# Nanobody mutations against a Streptomyces carrier domain

The target was a carrier domain-containing protein from an unclassified Streptomyces, possibly just one domain of it. Its site consisted of helical surfaces and an adjoining loop, with acidic and hydrophobic side chains close together.

Target sequence: MTAAVRTTLDTVRTLIKGSLEHPALLDRLGDEEDFARAGIGSGELIRIALSLEDELGRPLQDEELLGLTSVRAVASLIGAEAN

Starting nanobody, 125 residues: QVQLQESGGGLVQAGGSLRLSCAASGRTFSISATGWFRQAPGKEREFVAAISKYGVMTKYVDSVKGRFTISRDNSKNTVYLEMNSLKPEDTAVYYCGAILRGQADRDGRTGYAYWGQGTQVTVSS

This is the structural model for those sequences.
């Protein structure tokens, strides 16, 4: 794993934690693990999506919303837009 | 309510460097993006650069690309504009502004709800 990839994943975790009621629960979740395993509910997922829209400066497409399932999935979305 | 305070302006010779700071206080969680603008005497305020809250997206006006770098440190609620290779035409009052959450920033040039007081940058030849 390159330093740039780790930095992107850390940025994503910081963004997600800003939307969680209990941010520390994310610390036990691996990058590939489904958010549902951390107890992240639909209200928190909506807030994560809104934070991503703010970052990207655009609404998310339905496919992108359905794909917000893990830290790595969010990182992949951001990586495609950042370039 | 959000308060913004610029600092770091001054007098510098052409080719020199300055780093501007935009310190945010108050309800900083409500900020989704921060931008820098500048206004020279007799001209309209123009967009310089913007950065999203987590730094995923940055934008620059063409005239500063490669010379200016926008960055942020969220632990300090501060956005920076590092200005290198300064030219006399960069002389202006520099303002930072903030865009609030929930108003997705489509291009980073509009929608600013809060503004700082400005800091003067003067580049002599």
């Amino acid at each position: 794993m390159t330093a740039a990839v780790r930095t992107t994943l850390d940025t994503v975790r910081t963004l997600i934690k800003g939307s969680l009621e209990h941010p520390a629960l994310l610390d036990r979740l691996g990058d590939e693990e489904d958010f549902a395993r951390a107890g992240i509910g639909s209200g928190e997922l909506i807030r994560i999506a809104l934070s991503l829209e703010d970052e990207l400066g655009r609404p998310l497409q339905d496919e992108e919303l359905l794909g917000l399932t893990s830290v790595r999935a969010v990182a992949s979305l951001i990586g495609a837009e950042a370039n | 309510q959000v308060q913004l305070q610029e600092s770091g302006g001054g007098l510098v010779q052409a080719g020199g460097s300055l780093r501007l700071s935009c310190a945010a206080s108050g309800r900083t969680f409500s900020i989704s993006a921060t931008g820098w603008f500048r206004q020279a005497p007799g001209k309209e305020r123009e967009f310089v650069a913007a950065i999203s809250k987590y730094g995923v997206m940055t934008k620059y006006v063409d005239s500063v690309k490669g010379r200016f770098t926008i960055s942020r440190d969220n632990s300090k609620n501060t956005v920076y504009l590092e200005m290198n290779s300064l030219k006399p035409e960069d002389t202006a009052v520099y303002y930072c502004g903030a865009i609030l959450r929930g108003q997705a920033d489509r291009d980073g040039r509009t929608g600013y709800a809060y503004w700082g007081q400005g800091t003067q940058v003067t580049v002599s030849s």

All structures and binding outcomes here were computed, not measured. Residues are numbered sequentially along each chain, not by an antibody scheme.

At the start, the binder's CDR2 gathered around target E55 and reached T14, L15 and I78. CDR1 touched target D54, while CDR3 met D54 and G57.

## 1. Position 102

Changing G to S at position 102 decreased the binder's predicted affinity. This CDR3 glycine had hydrogen-bonded through its backbone to target D54, which serine only grazed. The bond may have depended on a backbone shape that glycine adopts more easily.

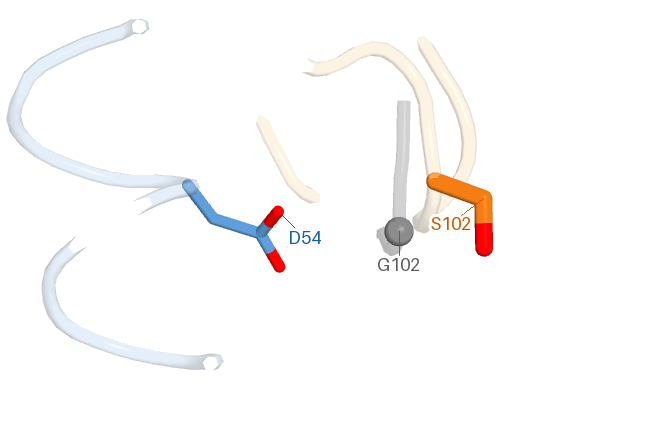
G to S at position 102 near target D54, with the old side chain gray, the new one orange and target residues blue. Here and below, any dashes link polar atoms that lie close in one sampled model; the text counts only contacts that most of the models share.

## 2. Positions 55 and 106

With G to H at position 55 and R to H at position 106, binding was predicted to be far poorer. The original residues, in CDR2 and CDR3, had only brushed target E55 and G57, respectively. The variant could not be placed reliably on the target, and neither histidine could be singled out as the cause.

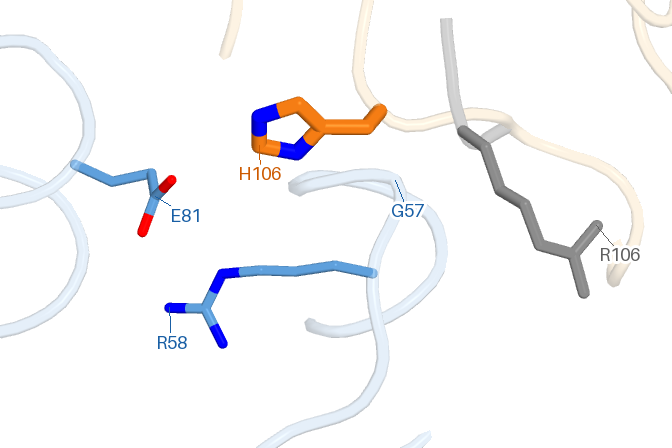
R to H at position 106, with target G57, R58 and E81.

## 3. Position 105

In the variant with D to E at position 105, modelled binding was about as strong as in the best design so far, still the starting one. The longer CDR3 side chain lost a faint touch on target G57, and binder G102 lost its bond to D54. Possibly in compensation, binder Q103 settled against target G57 and R58, and binder R106 bonded to the E55 backbone. The mutation was not kept.

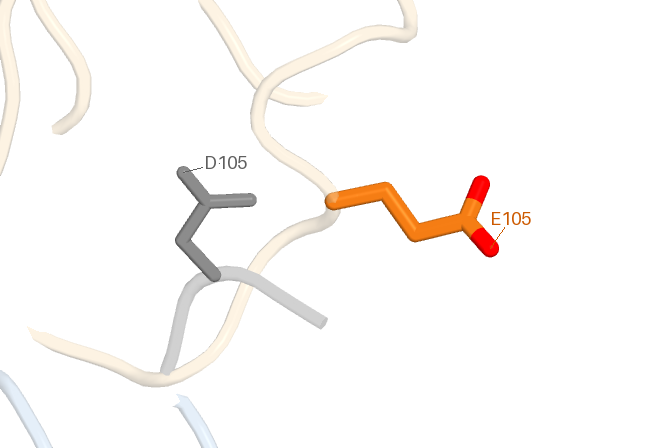
D to E at position 105, with the old binder laid onto the new pose and no target residue close enough to draw.

## 4. Positions 54 and 56

Y to W at position 54 and V to W at position 56 sent predicted binding sharply down. In CDR2, the tyrosine had rested on target T14, L15 and E55, and the valine on E55 and I78, both also bonding to E55 through their backbones. No dependable pose emerged, perhaps because two tryptophans crowded this patch.

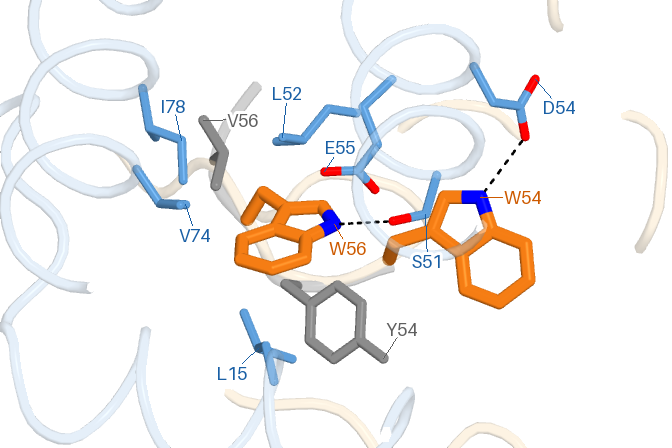
Y to W at position 54 and V to W at position 56, with target residues including L15, E55 and I78.

## 5. Positions 54 and 101

The variant with Y to N at position 54 and R to Y at position 101 was predicted to bind far less strongly, and its placement was uncertain. Small, polar asparagine probably could not replace the ring against target T14 and L15. The CDR3 arginine had hardly touched target D54, but its replacement may also have mattered.

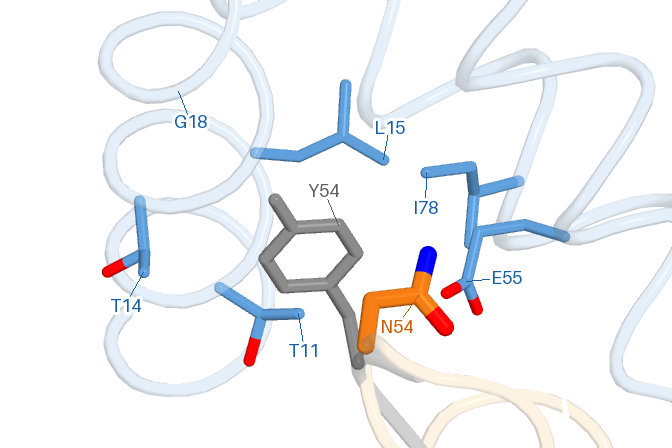
Y to N at position 54, laid onto the earlier design's pose, with target residues including T14, L15 and E55.

## 6. Positions 52 and 54

Between the variant with S to T at position 52 and Y to K at position 54 and the best design so far, the predictions strongly favored the latter. The serine had hydrogen-bonded to target E55. Lysine might have attracted that glutamate, but it lacked tyrosine's flat packing surface. With no trustworthy pose, this explanation remained tentative.

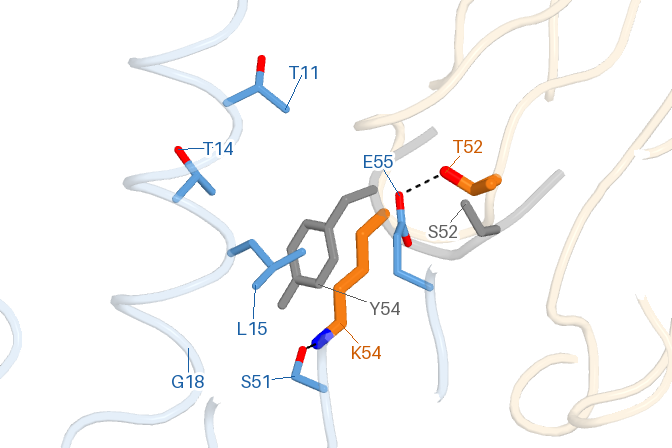
S to T at position 52 and Y to K at position 54, with target residues including L15, S51 and E55.

## 7. Positions 32 and 56

Changing S to A at position 32 and V to I at position 56 increased predicted affinity, and both were carried forward. The CDR1 alanine lay against target D54, as serine had. Isoleucine kept valine's contacts and added target T11, plausibly filling space with its extra carbon. Binder A104 also reached target R58, and binder R106 formed a backbone bond with G57. Neither mutation was tested alone.

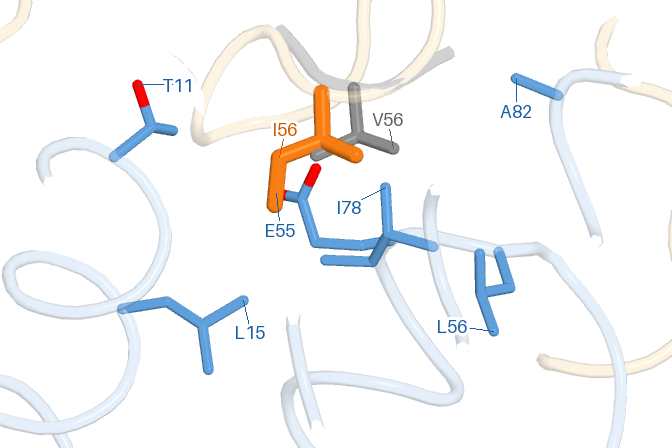
V to I at position 56, with target residues including T11, E55 and I78.

## 8. Position 108

With G to F at position 108, binding was expected to be better, and the mutation was kept. The CDR3 glycine had made no lasting contact, whereas phenylalanine lay against target L56 and G57. Covering that leucine with a hydrophobic ring probably outweighed the loss of binder R106's bond to the target D54 backbone, although the pose also shifted.

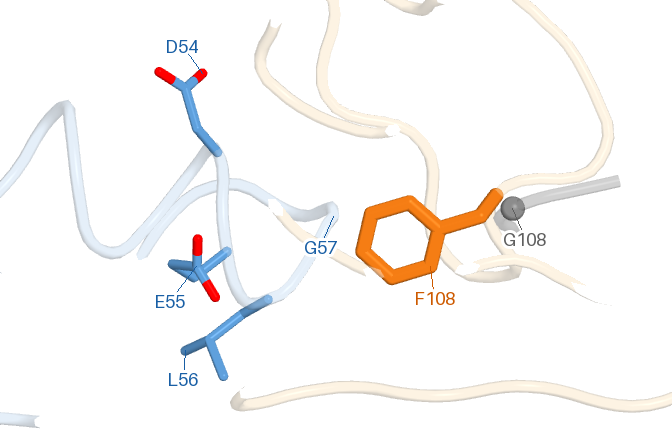
G to F at position 108, with target D54, E55, L56 and G57.

## 9. Position 101

In the variant with R to Y at position 101, modelled binding was much weaker than in the best design so far. By now the arginine hydrogen-bonded to target S51 and formed a salt bridge with D54. Tyrosine still leaned on D54 but made neither bond, suggesting that a bulky neutral ring suited this polar spot poorly. A new backbone bond from binder G55 to target E55 did not make up for it.

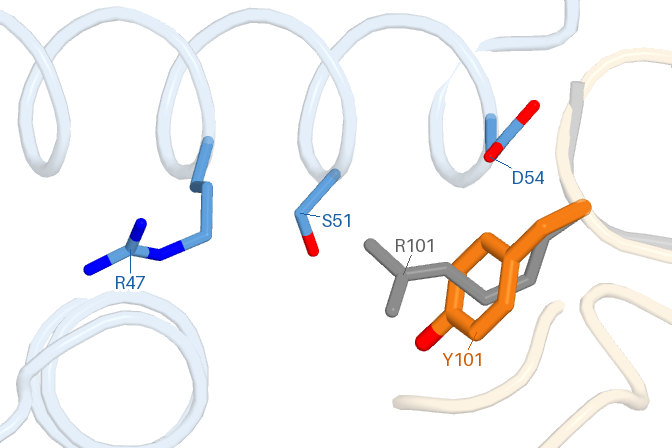
R to Y at position 101, with target R47, S51 and D54.

## 10. Positions 103 and 104

Q to Y at position 103 and A to Y at position 104 moved predicted binding up, and both CDR3 mutations were retained. Binder A104 had rested only on target G57, while Y104 spread across E53, G57, R58 and P59 and hydrogen-bonded to E53. Binder R106 also gained packing on R58. Position 103 had no steady contact before or after, but an indirect contribution could not be excluded.

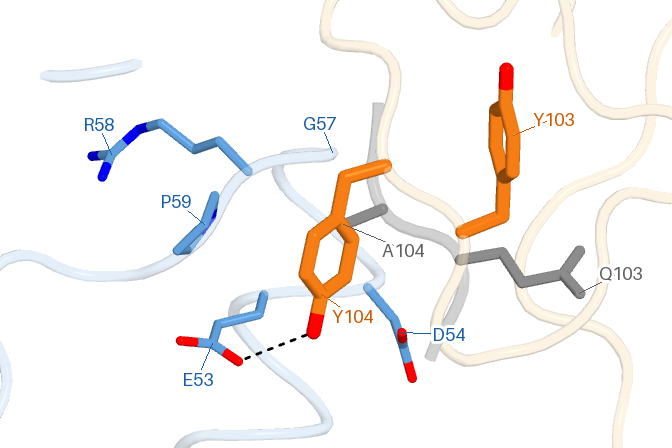
Q to Y at position 103 and A to Y at position 104, with target residues including E53, R58 and P59.

## 11. Positions 104 and 105

The variant with Y to K at position 104 and D to Y at position 105 was predicted to bind less strongly. Lysine formed a salt bridge with target E53 and still touched P59, but left G57 and R58. The new tyrosine kept the backbone bond to G57 and added packing on P59, while binder R106 moved from target R58 toward D54. The contacts did not clearly explain the decline.

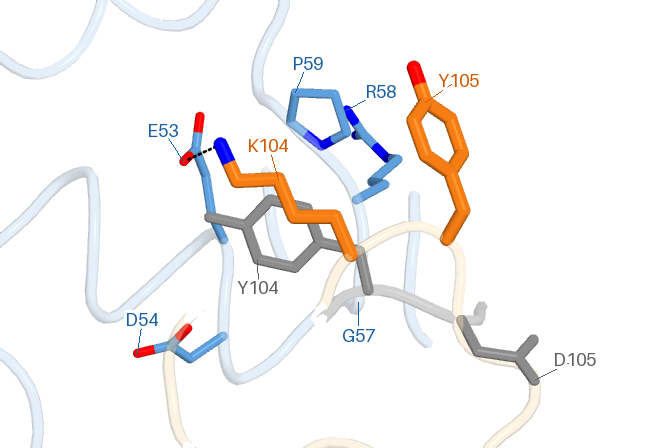
Y to K at position 104 and D to Y at position 105, with target residues including E53, G57 and P59.

## 12. Positions 101 and 106

Between the variant with R to G at position 101 and R to N at position 106 and the best design so far, the latter was the better predicted binder. Glycine gave up the bonds to target S51 and D54. Asparagine kept the backbone bond to target G57 and added a bond to the L56 backbone, but lost the E81 salt bridge and the packing on R58. Losing both salt bridges may have outweighed relief from the positive charge of R58.

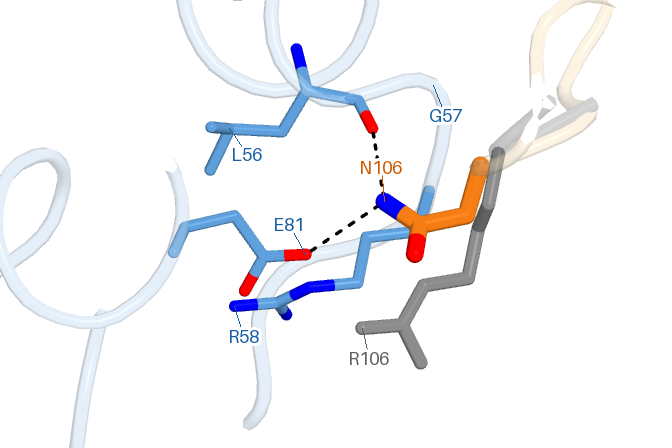
R to N at position 106, with target L56, G57, R58 and E81.

## 13. Positions 52 and 104

Changing S to T at position 52 and Y to A at position 104 left predicted affinity about the same, and neither was kept. Threonine preserved the hydrogen bond to target E55. Alanine touched only target D54, and binder D105 lost its backbone bond to G57. That such losses cost so little cautioned against crediting Y104 alone for trial 10.

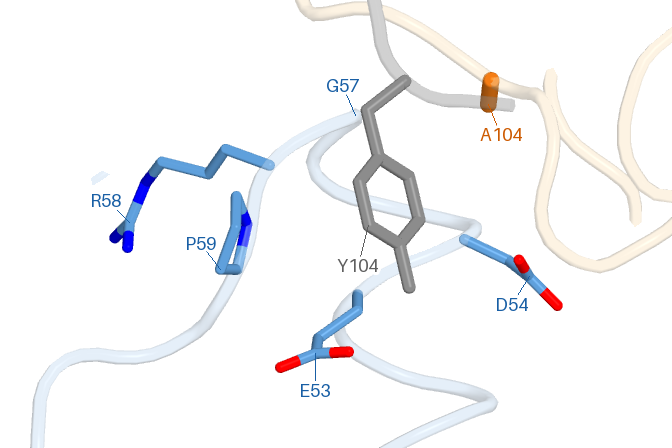
Y to A at position 104, with target residues including E53, D54 and P59.

## 14. Positions 52 and 53

With S to T at position 52 and K to Q at position 53, binding was expected to be comparable, and the pair was not adopted. Both CDR2 residues kept their bonds to target E55. Position 53 bonded through its backbone, which probably made the lysine's charge dispensable.

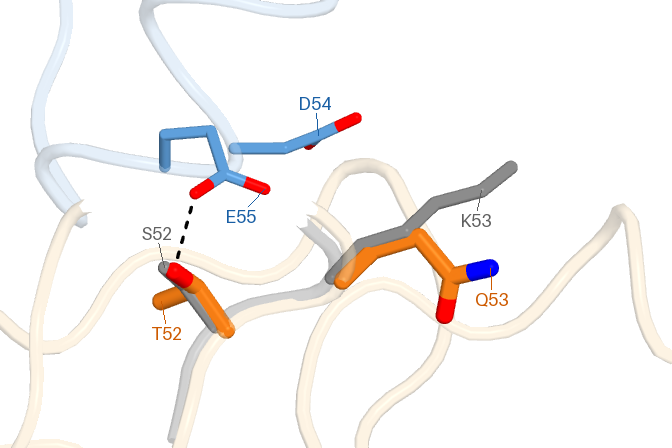
S to T at position 52 and K to Q at position 53, with target D54 and E55.

## 15. Positions 101 and 104

In the variant with R to S at position 101 and Y to R at position 104, modelled binding roughly matched the best design so far, which stayed in place. Serine hydrogen-bonded to target D54 but lost the salt bridge and the S51 bond. The new arginine left target P59, formed salt bridges with E53 and D54, and bonded to the L50 backbone. It may have taken over the charge pairing from position 101.

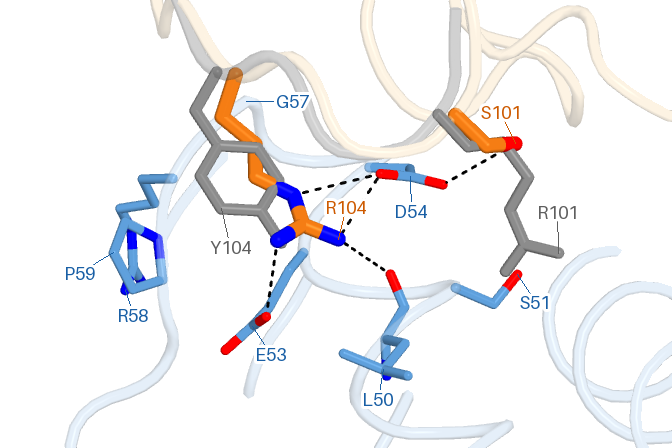
R to S at position 101 and Y to R at position 104, with target residues including L50, E53 and D54.

## 16. Position 54

Y to V at position 54 brought predicted binding steeply down. Valine kept target L15 and E55 but fell short of T14. Binder G55 gained a bond to E55, yet binder M57, R101 and G102 lost contacts with target L56, S51 and D54, respectively. The tyrosine therefore seemed to help seat the wider interface.

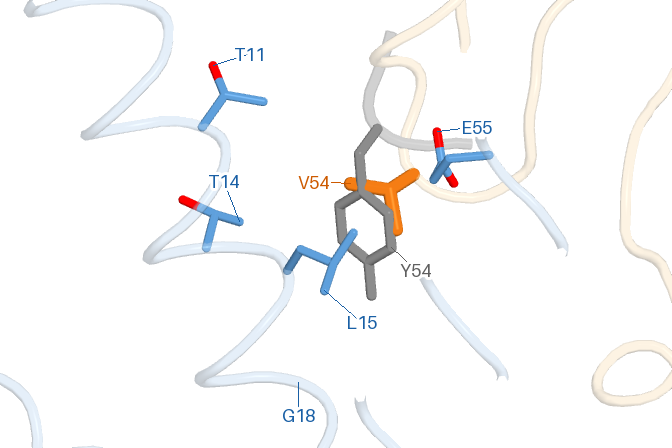
Y to V at position 54, with target residues including T14, L15 and E55.

## 17. Position 57

The variant with M to V at position 57 was predicted to bind about as strongly, and it was not kept. Both CDR2 side chains rested on target L56, so a shorter hydrophobic group apparently sufficed.

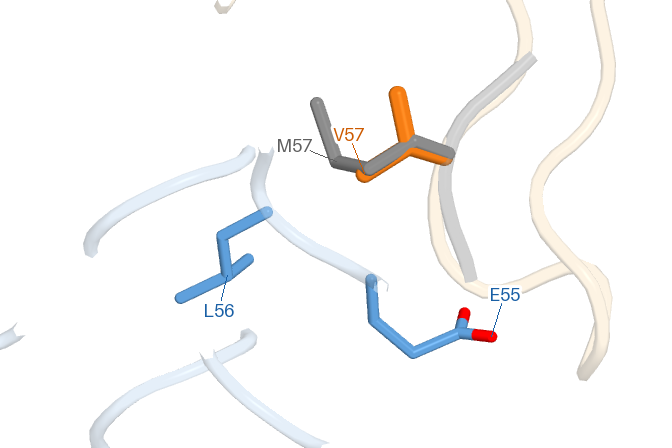
M to V at position 57, with target E55 and L56.

## The final design

The best design overall came from trial 10. It carried binder A32, I56, Y103, Y104 and F108, had a confidently modelled interface, and was predicted to bind far better than the start.

Final sequence: QVQLQESGGGLVQAGGSLRLSCAASGRTFSIAATGWFRQAPGKEREFVAAISKYGIMTKYVDSVKGRFTISRDNSKNTVYLEMNSLKPEDTAVYYCGAILRGYYDRDFRTGYAYWGQGTQVTVSS

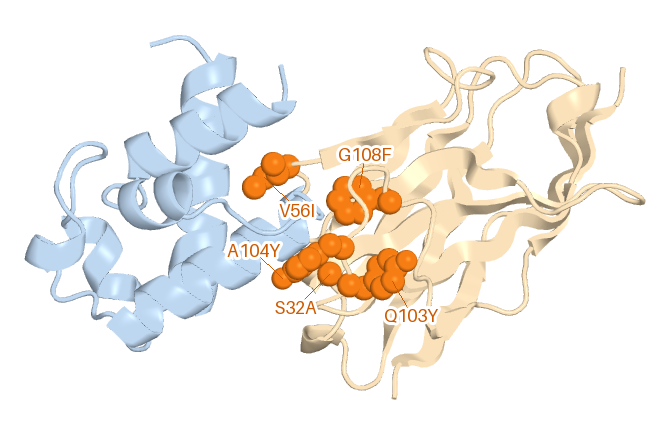
The final complex, with the target pale blue, the binder pale orange and side chains that differ from the start as orange spheres.

## What the target favored

The predictions favored a CDR2 that held target E55 through backbone bonds and a small hydroxyl side chain at binder position 52. Beside it, they favored tyrosine at 54 over target T14 and L15, and a medium-sized hydrophobic residue at 56 against T11 and I78. Every variant lacking that tyrosine fared far worse, though only valine was tested alone.

In CDR3, the predictions favored glycine at 102, phenylalanine at 108 against target L56, and an arginine able to reach target D54, from 101 or possibly 104. Arginine at 106 paired with target E81, although its contribution was never isolated. Binder positions 53, 57 and 104 tolerated some variation.

The changes to avoid were replacing binder Y54 or G102, putting tyrosine at 101, removing the arginines at 101 and 106 together, and introducing paired tryptophans at 54 and 56 or histidines at 55 and 106.